The target is a bacterial type II toxin of the RelE/ParE family, the kind of protein a cell normally keeps in check with a partner antitoxin. The sequence may cover one domain of it.

Target sequence: MVGPGYEVEFRPEAQRDLAAQDKRVAQLVIDRIRWLAEHFDEIRPEPLRGRAWRGVFKLRAGAYRVLYTVSRERRIVSVHRVGHRKDIYRAG

The site combines a greasy patch with a charged rim. V8 and F10 lie on strands, and I30 and I33 on a helix; together they form the patch. A second helix carries P12, Q15, R16, L18, A19 and K23, and R34 adds positive charge near the patch. The loop residues G5 and Y6 sit at one edge.

The binder is a nanobody, numbered here sequentially along the chain rather than by an antibody scheme.

Starting binder: QVQLVETGGGLVQPGGSLRLSCTASGFTFSGSLMTWYRQAPGKQRELVAVITSRGEPINYTDSVRGRFTISRDNTKNMVYLQMNSLKPEDTAVYYCNVLFRSSWGQGTQVTVSS

All structures here are modelled, and each verdict on binding is a prediction read from the modelled interface, not a measurement. Each variant is compared with the template, meaning the best design so far.

The first variant carries two CDR3 edits, L99Y and F100E. In the template, L99 packs against the target's F10, while F100 reaches V8, F10, I30, I33 and R34. Variant L99Y/F100E, scored against the target: a predicted loss in affinity. The template stays as it was. Neither new side chain is placed with confidence, so no contacts can be read. A likely reason is that an acid at 100 suits a greasy patch poorly, though the pair does not separate the two edits.

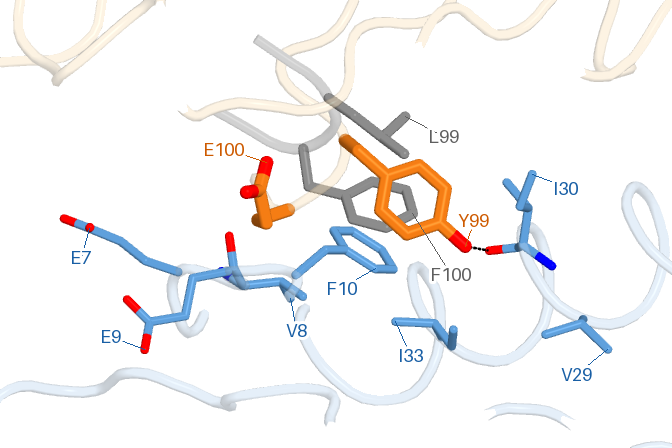
Close-up of L99Y and F100E, old side chains gray and new ones orange, with target residues including V8, F10, I30 and I33 in blue. The close-ups each come from a single predicted structure, whose polar contacts are dashed; the text goes by what most predictions agree on, which may be fewer bonds.

Next comes S102R, also in CDR3, where the serine has no steady contact with the target. For the binder carrying S102R, the association with the target is predicted to be favored over the template, so R102 is carried forward. The arginine only grazes P4 and G5 of the target. Its longer side chain probably helps by reaching a surface that serine cannot, but such thin contacts explain the gain only in part.

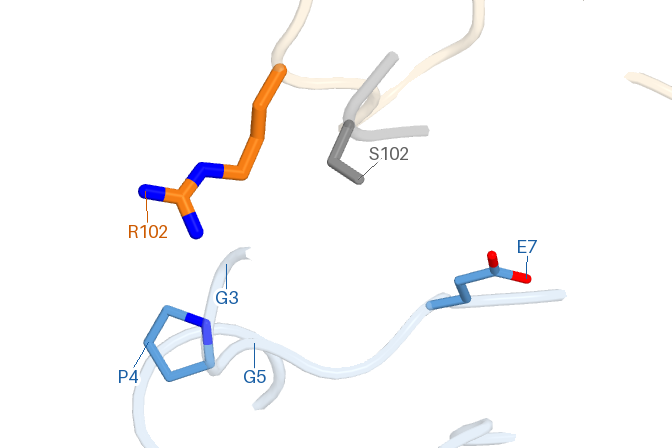
Close-up of S102R near target residues P4 and G5.

I58L changes the shape of a CDR2 side chain but not its greasy character. I58 packs on L18 and A19 of the target helix. For the I58L variant, the predicted strength of binding shrinks, and I58 is kept. The leucine has no reliable modelled position, so the contacts do not explain the result; a poorer fit of the differently branched side chain is one possibility.

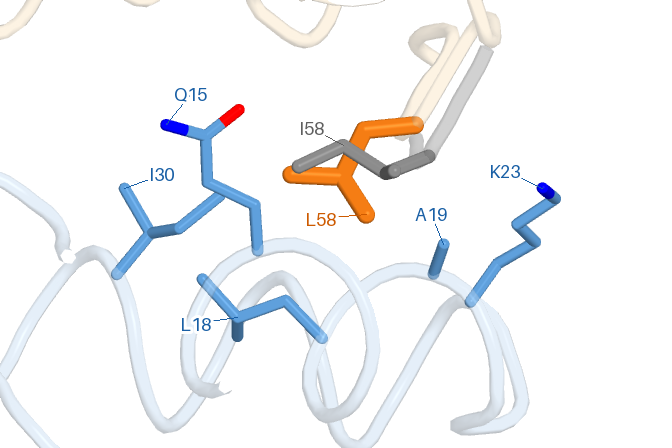
Close-up of I58L, with target residues L18 and A19 among those drawn.

L33M is in CDR1, where L33 packs on F10 and Q15 of the target. According to the structural model, L33M increases binding to the target, and by a large margin. M33 joins the template. The methionine keeps both earlier contacts and adds L18, so the likely benefit is a longer, still greasy side chain covering more of the nonpolar surface.

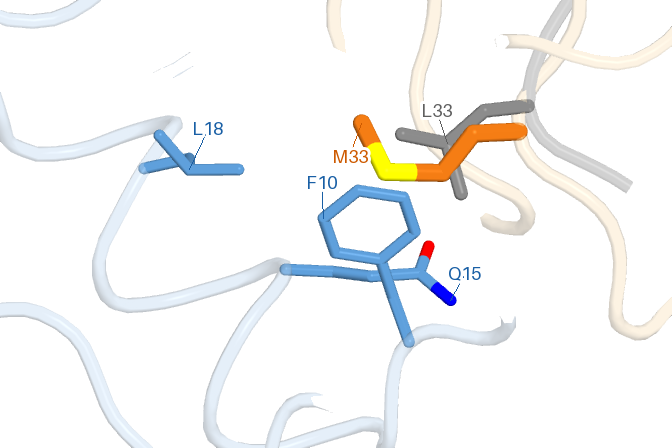
Close-up of L33M with target residues F10, Q15 and L18.

I58L now returns, this time alongside M33. I58 again starts out packed on L18 and A19. The predicted grip of the I58L variant on the target loosens, and by a large margin, so I58 stays. L58 touches the same two residues, but the binder's M33 loses its contact with L18. Leucine may therefore disturb the packing next to it, even though its own contacts look intact.

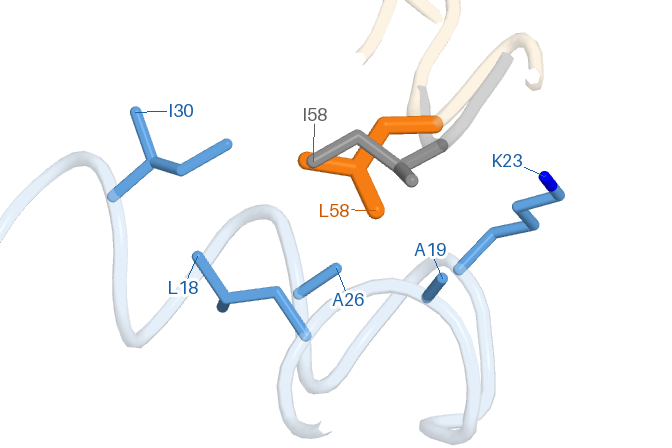
Close-up of I58L in the template carrying M33, with target residues L18 and A19 among those drawn.

S53A removes a hydroxyl from CDR2. S53 makes two hydrogen bonds to the target's Q15, one from its backbone and one from its side chain. Swap in S53A and the binder ends up, by prediction, binding just like the template, which keeps its serine. The backbone bond survives and the side-chain bond goes, which suggests that the latter contributes little here.

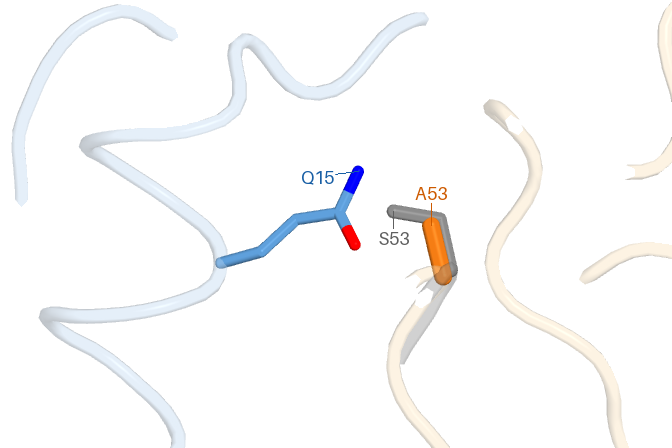
Close-up of S53A beside target residue Q15.

R54E reverses a charge in CDR2. R54 lies close to the target's R16, so two positive charges face each other. Variant R54E, scored against the target: no predicted change in affinity. R54 remains in the template. The glutamate forms a salt bridge with R16, as opposite charges should, yet the contacts do not show why this brings no net gain.

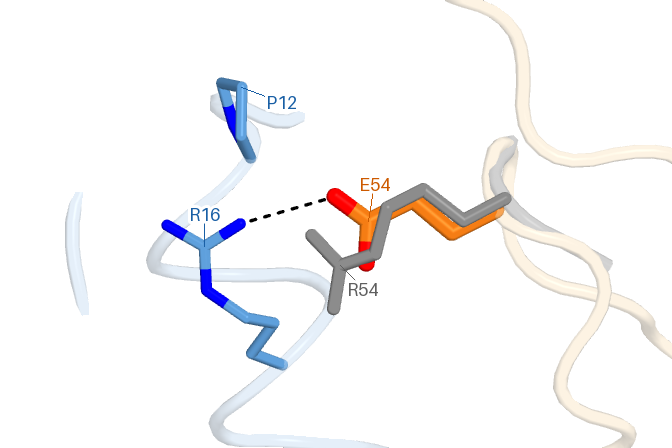
Close-up of R54E, with target residues P12 and R16.

G31T adds a side chain in CDR1, at a glycine whose backbone hydrogen-bonds to the target's Q15. For the binder carrying G31T, the association with the target is predicted to be on par with the template, and G31 is retained. The backbone bond persists and the new side chain finds no contact of its own, which fits the flat result. Elsewhere, the binder's R102 now packs on the target's E38.

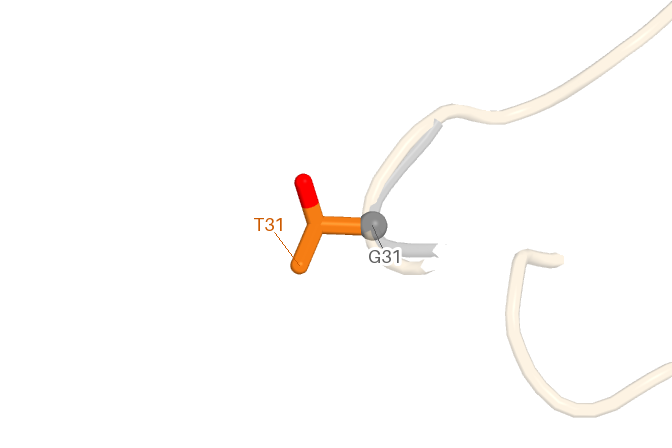
Close-up of G31T, where no target residue is close enough to be drawn.

F100I replaces an aromatic CDR3 side chain with a smaller aliphatic one. F100 packs on V8, F10, I30, I33 and R34 of the target. For the F100I variant, the predicted strength of binding shrinks greatly, and F100 stays. The isoleucine still touches all five residues, so the loss does not show in that list. It may reflect the missing aromatic ring and thinner packing. The binder's E56 also loses A19, while Y37 gains a hydrogen bond to R34 and R102 packs on P4.

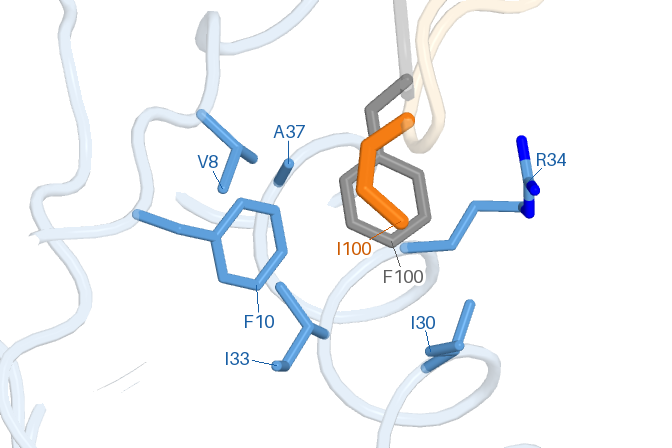
Close-up of F100I, with target residues V8, F10, I30, I33 and R34 among those drawn.

R102S puts the original serine back in CDR3. In the current template, R102 makes slight contact with G5 and E38 of the target. According to the structural model, R102S decreases binding to the target, so the arginine is retained. The serine has no steady contact, consistent with the idea that reach matters at this position.

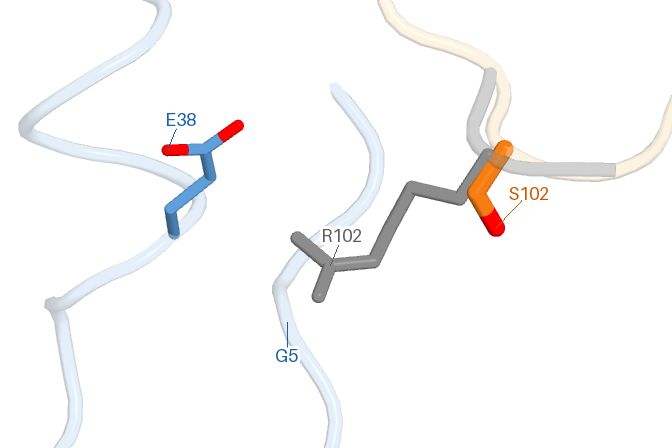
Close-up of R102S near target residues G5 and E38.

The next variant pairs R54K in CDR2 with F100G in CDR3. R54 sits near the target's R16, and F100 fills the patch formed by V8, F10, I30, I33 and R34. The predicted grip of the R54K/F100G variant on the target loosens, and neither edit is kept. K54 preserves the like-charge approach to R16, whereas G100 only skims Y6, E7 and V8. Losing the large side chain is the likelier cause, but the two edits are not separated. New contacts from the binder's Y37 to R34 do not make up the difference.

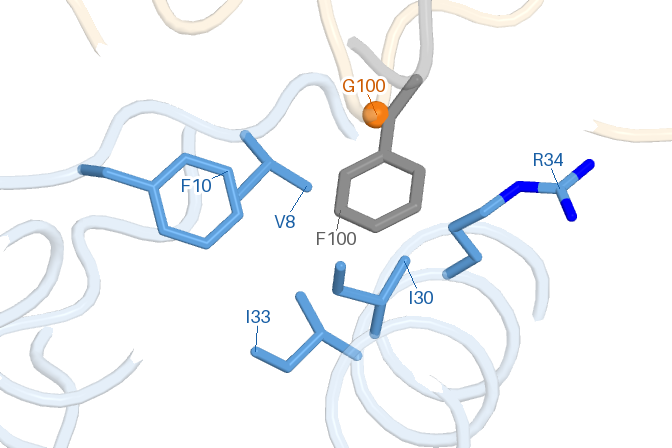
Close-up of F100G, from the variant that also carries R54K, with target residues V8, F10, I30, I33 and R34.

Another pair follows: S32K in CDR1 and S53Y in CDR2. S32 has no steady contact with the target, while S53 hydrogen-bonds to Q15 through both backbone and side chain. Swap in S32K/S53Y and the binder ends up a stronger binder, by prediction. K32 and Y53 both enter the template. Y53 packs on P12 and Q15, keeps the backbone bond to Q15 and adds a hydrogen bond to R16; K32 only brushes Q15. The broad, polar-tipped tyrosine probably does more, but this pair alone cannot assign the credit.

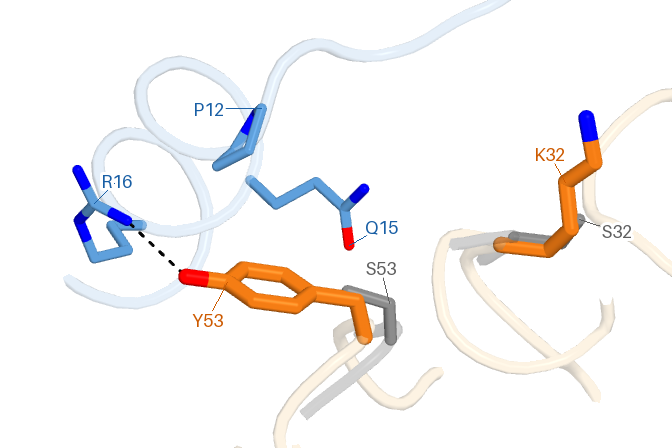
Close-up of S32K and S53Y with target residues P12, Q15 and R16.

F100W tests a larger aromatic ring in CDR3, where F100 packs on V8, F10, I30, I33 and R34 of the target. Variant F100W, scored against the target: a predicted loss in affinity. F100 is kept. The tryptophan holds four of those contacts but not I33, and the binder's Y60 loses its backbone hydrogen bond to Q27. The bulkier ring perhaps fits the patch less well.

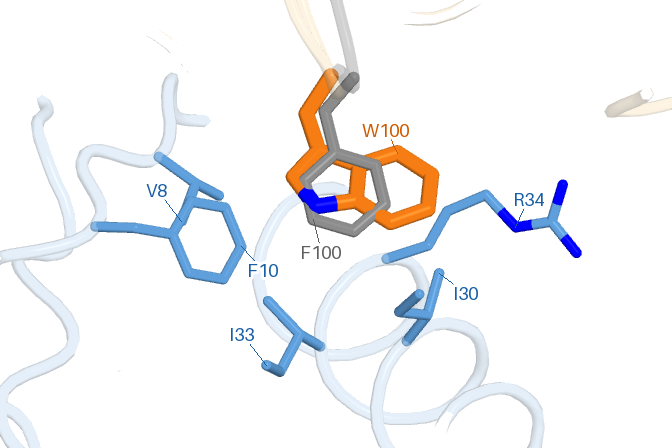
Close-up of F100W with target residues V8, F10, I30, I33 and R34.

Y53T trims the CDR2 tyrosine, which packs on P12 and Q15 and hydrogen-bonds to R16 as well as, through its backbone, to Q15. For the binder carrying Y53T, the association with the target is predicted to be strongly disfavored relative to the template, which keeps Y53. The threonine holds on to Q15, with a side-chain hydrogen bond added, but P12 and R16 are lost. Contacts from the binder's G31, M33 and R54 disappear too. The small side chain probably cannot replace the ring's packing surface.

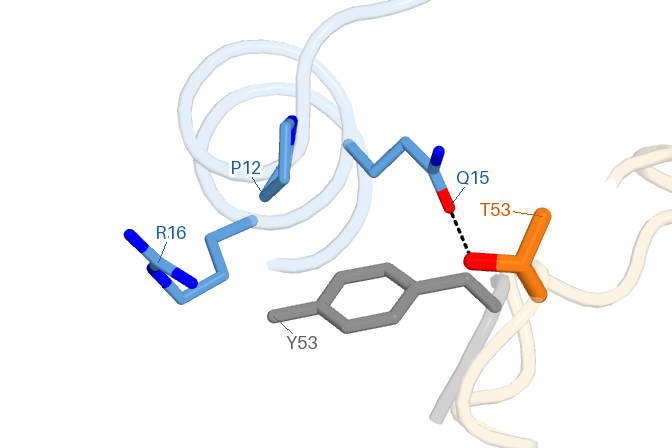
Close-up of Y53T with target residues P12, Q15 and R16.

T52I and Y53A come together in CDR2. T52 packs on the target's Q15, and Y53 holds P12, Q15 and R16. For the T52I/Y53A variant, the predicted strength of binding shrinks, and both original residues stay. I52 extends its packing to A19, but A53 keeps only the backbone bond to Q15, and the binder's Y60 loses its contacts with Q27 and I30. The added greasy contact apparently does not offset the missing tyrosine, though the pair leaves the effect of T52I open.

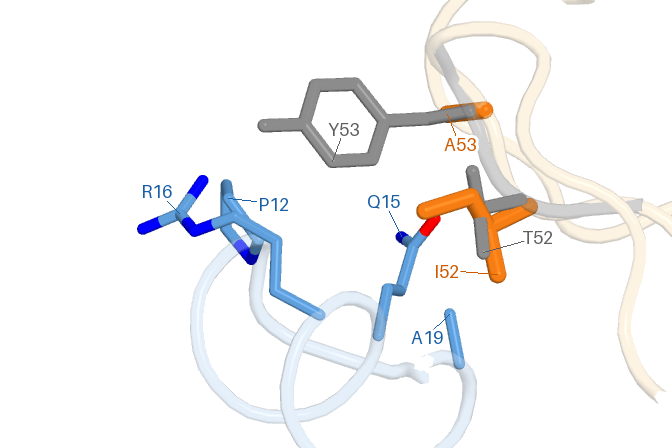
Close-up of T52I and Y53A with target residues P12, Q15, R16 and A19.

Y53A then stands alone, removing the same tyrosine contacts with P12, Q15 and R16. According to the structural model, Y53A decreases binding to the target, so Y53 remains. Only the backbone bond to Q15 is left at this position, and G31, R54 and Y60 of the binder each lose a contact. This isolates the value of the tyrosine side chain in this template, although the contacts do not explain why threonine fares even worse than alanine.

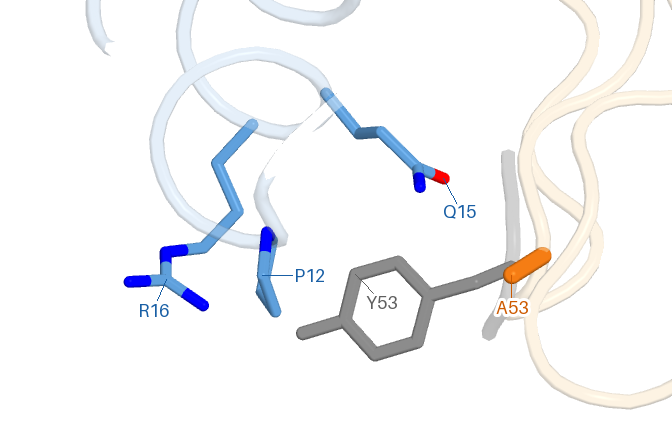
Close-up of Y53A with target residues P12, Q15 and R16.

The overall best design is therefore the template carrying S32K, L33M, S53Y and S102R, predicted to bind far better than the starting nanobody.

Final binder: QVQLVETGGGLVQPGGSLRLSCTASGFTFSGKMMTWYRQAPGKQRELVAVITYRGEPINYTDSVRGRFTISRDNTKNMVYLQMNSLKPEDTAVYYCNVLFRRSWGQGTQVTVSS

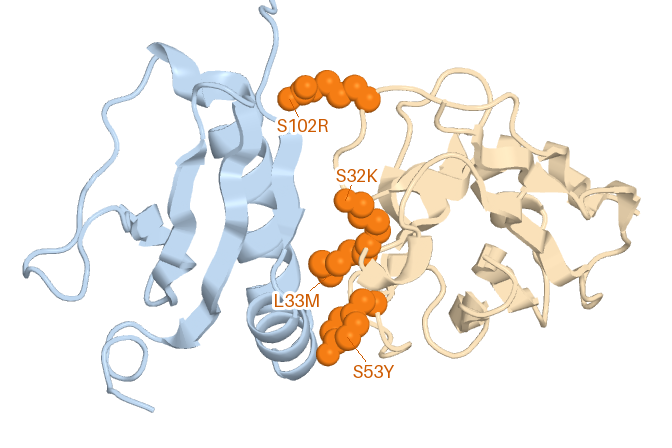
The whole final complex, target pale blue and binder pale orange, with the side chains that differ from the start shown as orange spheres.

What this target wants, as far as the predictions go, is a greasy center with polar and charged contacts around it. Position 100 carries the center: phenylalanine is favored over both isoleucine and tryptophan on the V8, F10, I30, I33 and R34 patch. Glycine and glutamate also fare poorly there, though each was tried with a second edit. Position 33 favors methionine, long and flexible enough to reach F10, Q15 and L18. Position 58 favors isoleucine against L18 and A19; leucine loses in both templates, despite being just as greasy.

At position 53, the predictions favor tyrosine, which combines packing on P12 and Q15 with a hydrogen bond to R16. Cutting it back to threonine or alanine costs binding, while serine and alanine were equivalent before the tyrosine arrived. Position 102 favors arginine over serine in both directions of the swap, and in the final model it packs on G5 and hydrogen-bonds to the backbone of Y6. The share owed to K32 remains unknown, since it was never tested apart from Y53.

Around these positions, Y60 hydrogen-bonds to D31 and D62 forms a salt bridge with K23; neither was varied, so their worth is inferred from contacts alone. The predictions advise against shrinking the side chains at 53 and 100, or assuming that a new contact means a gain: the salt bridge from E54 to R16 made no predicted difference.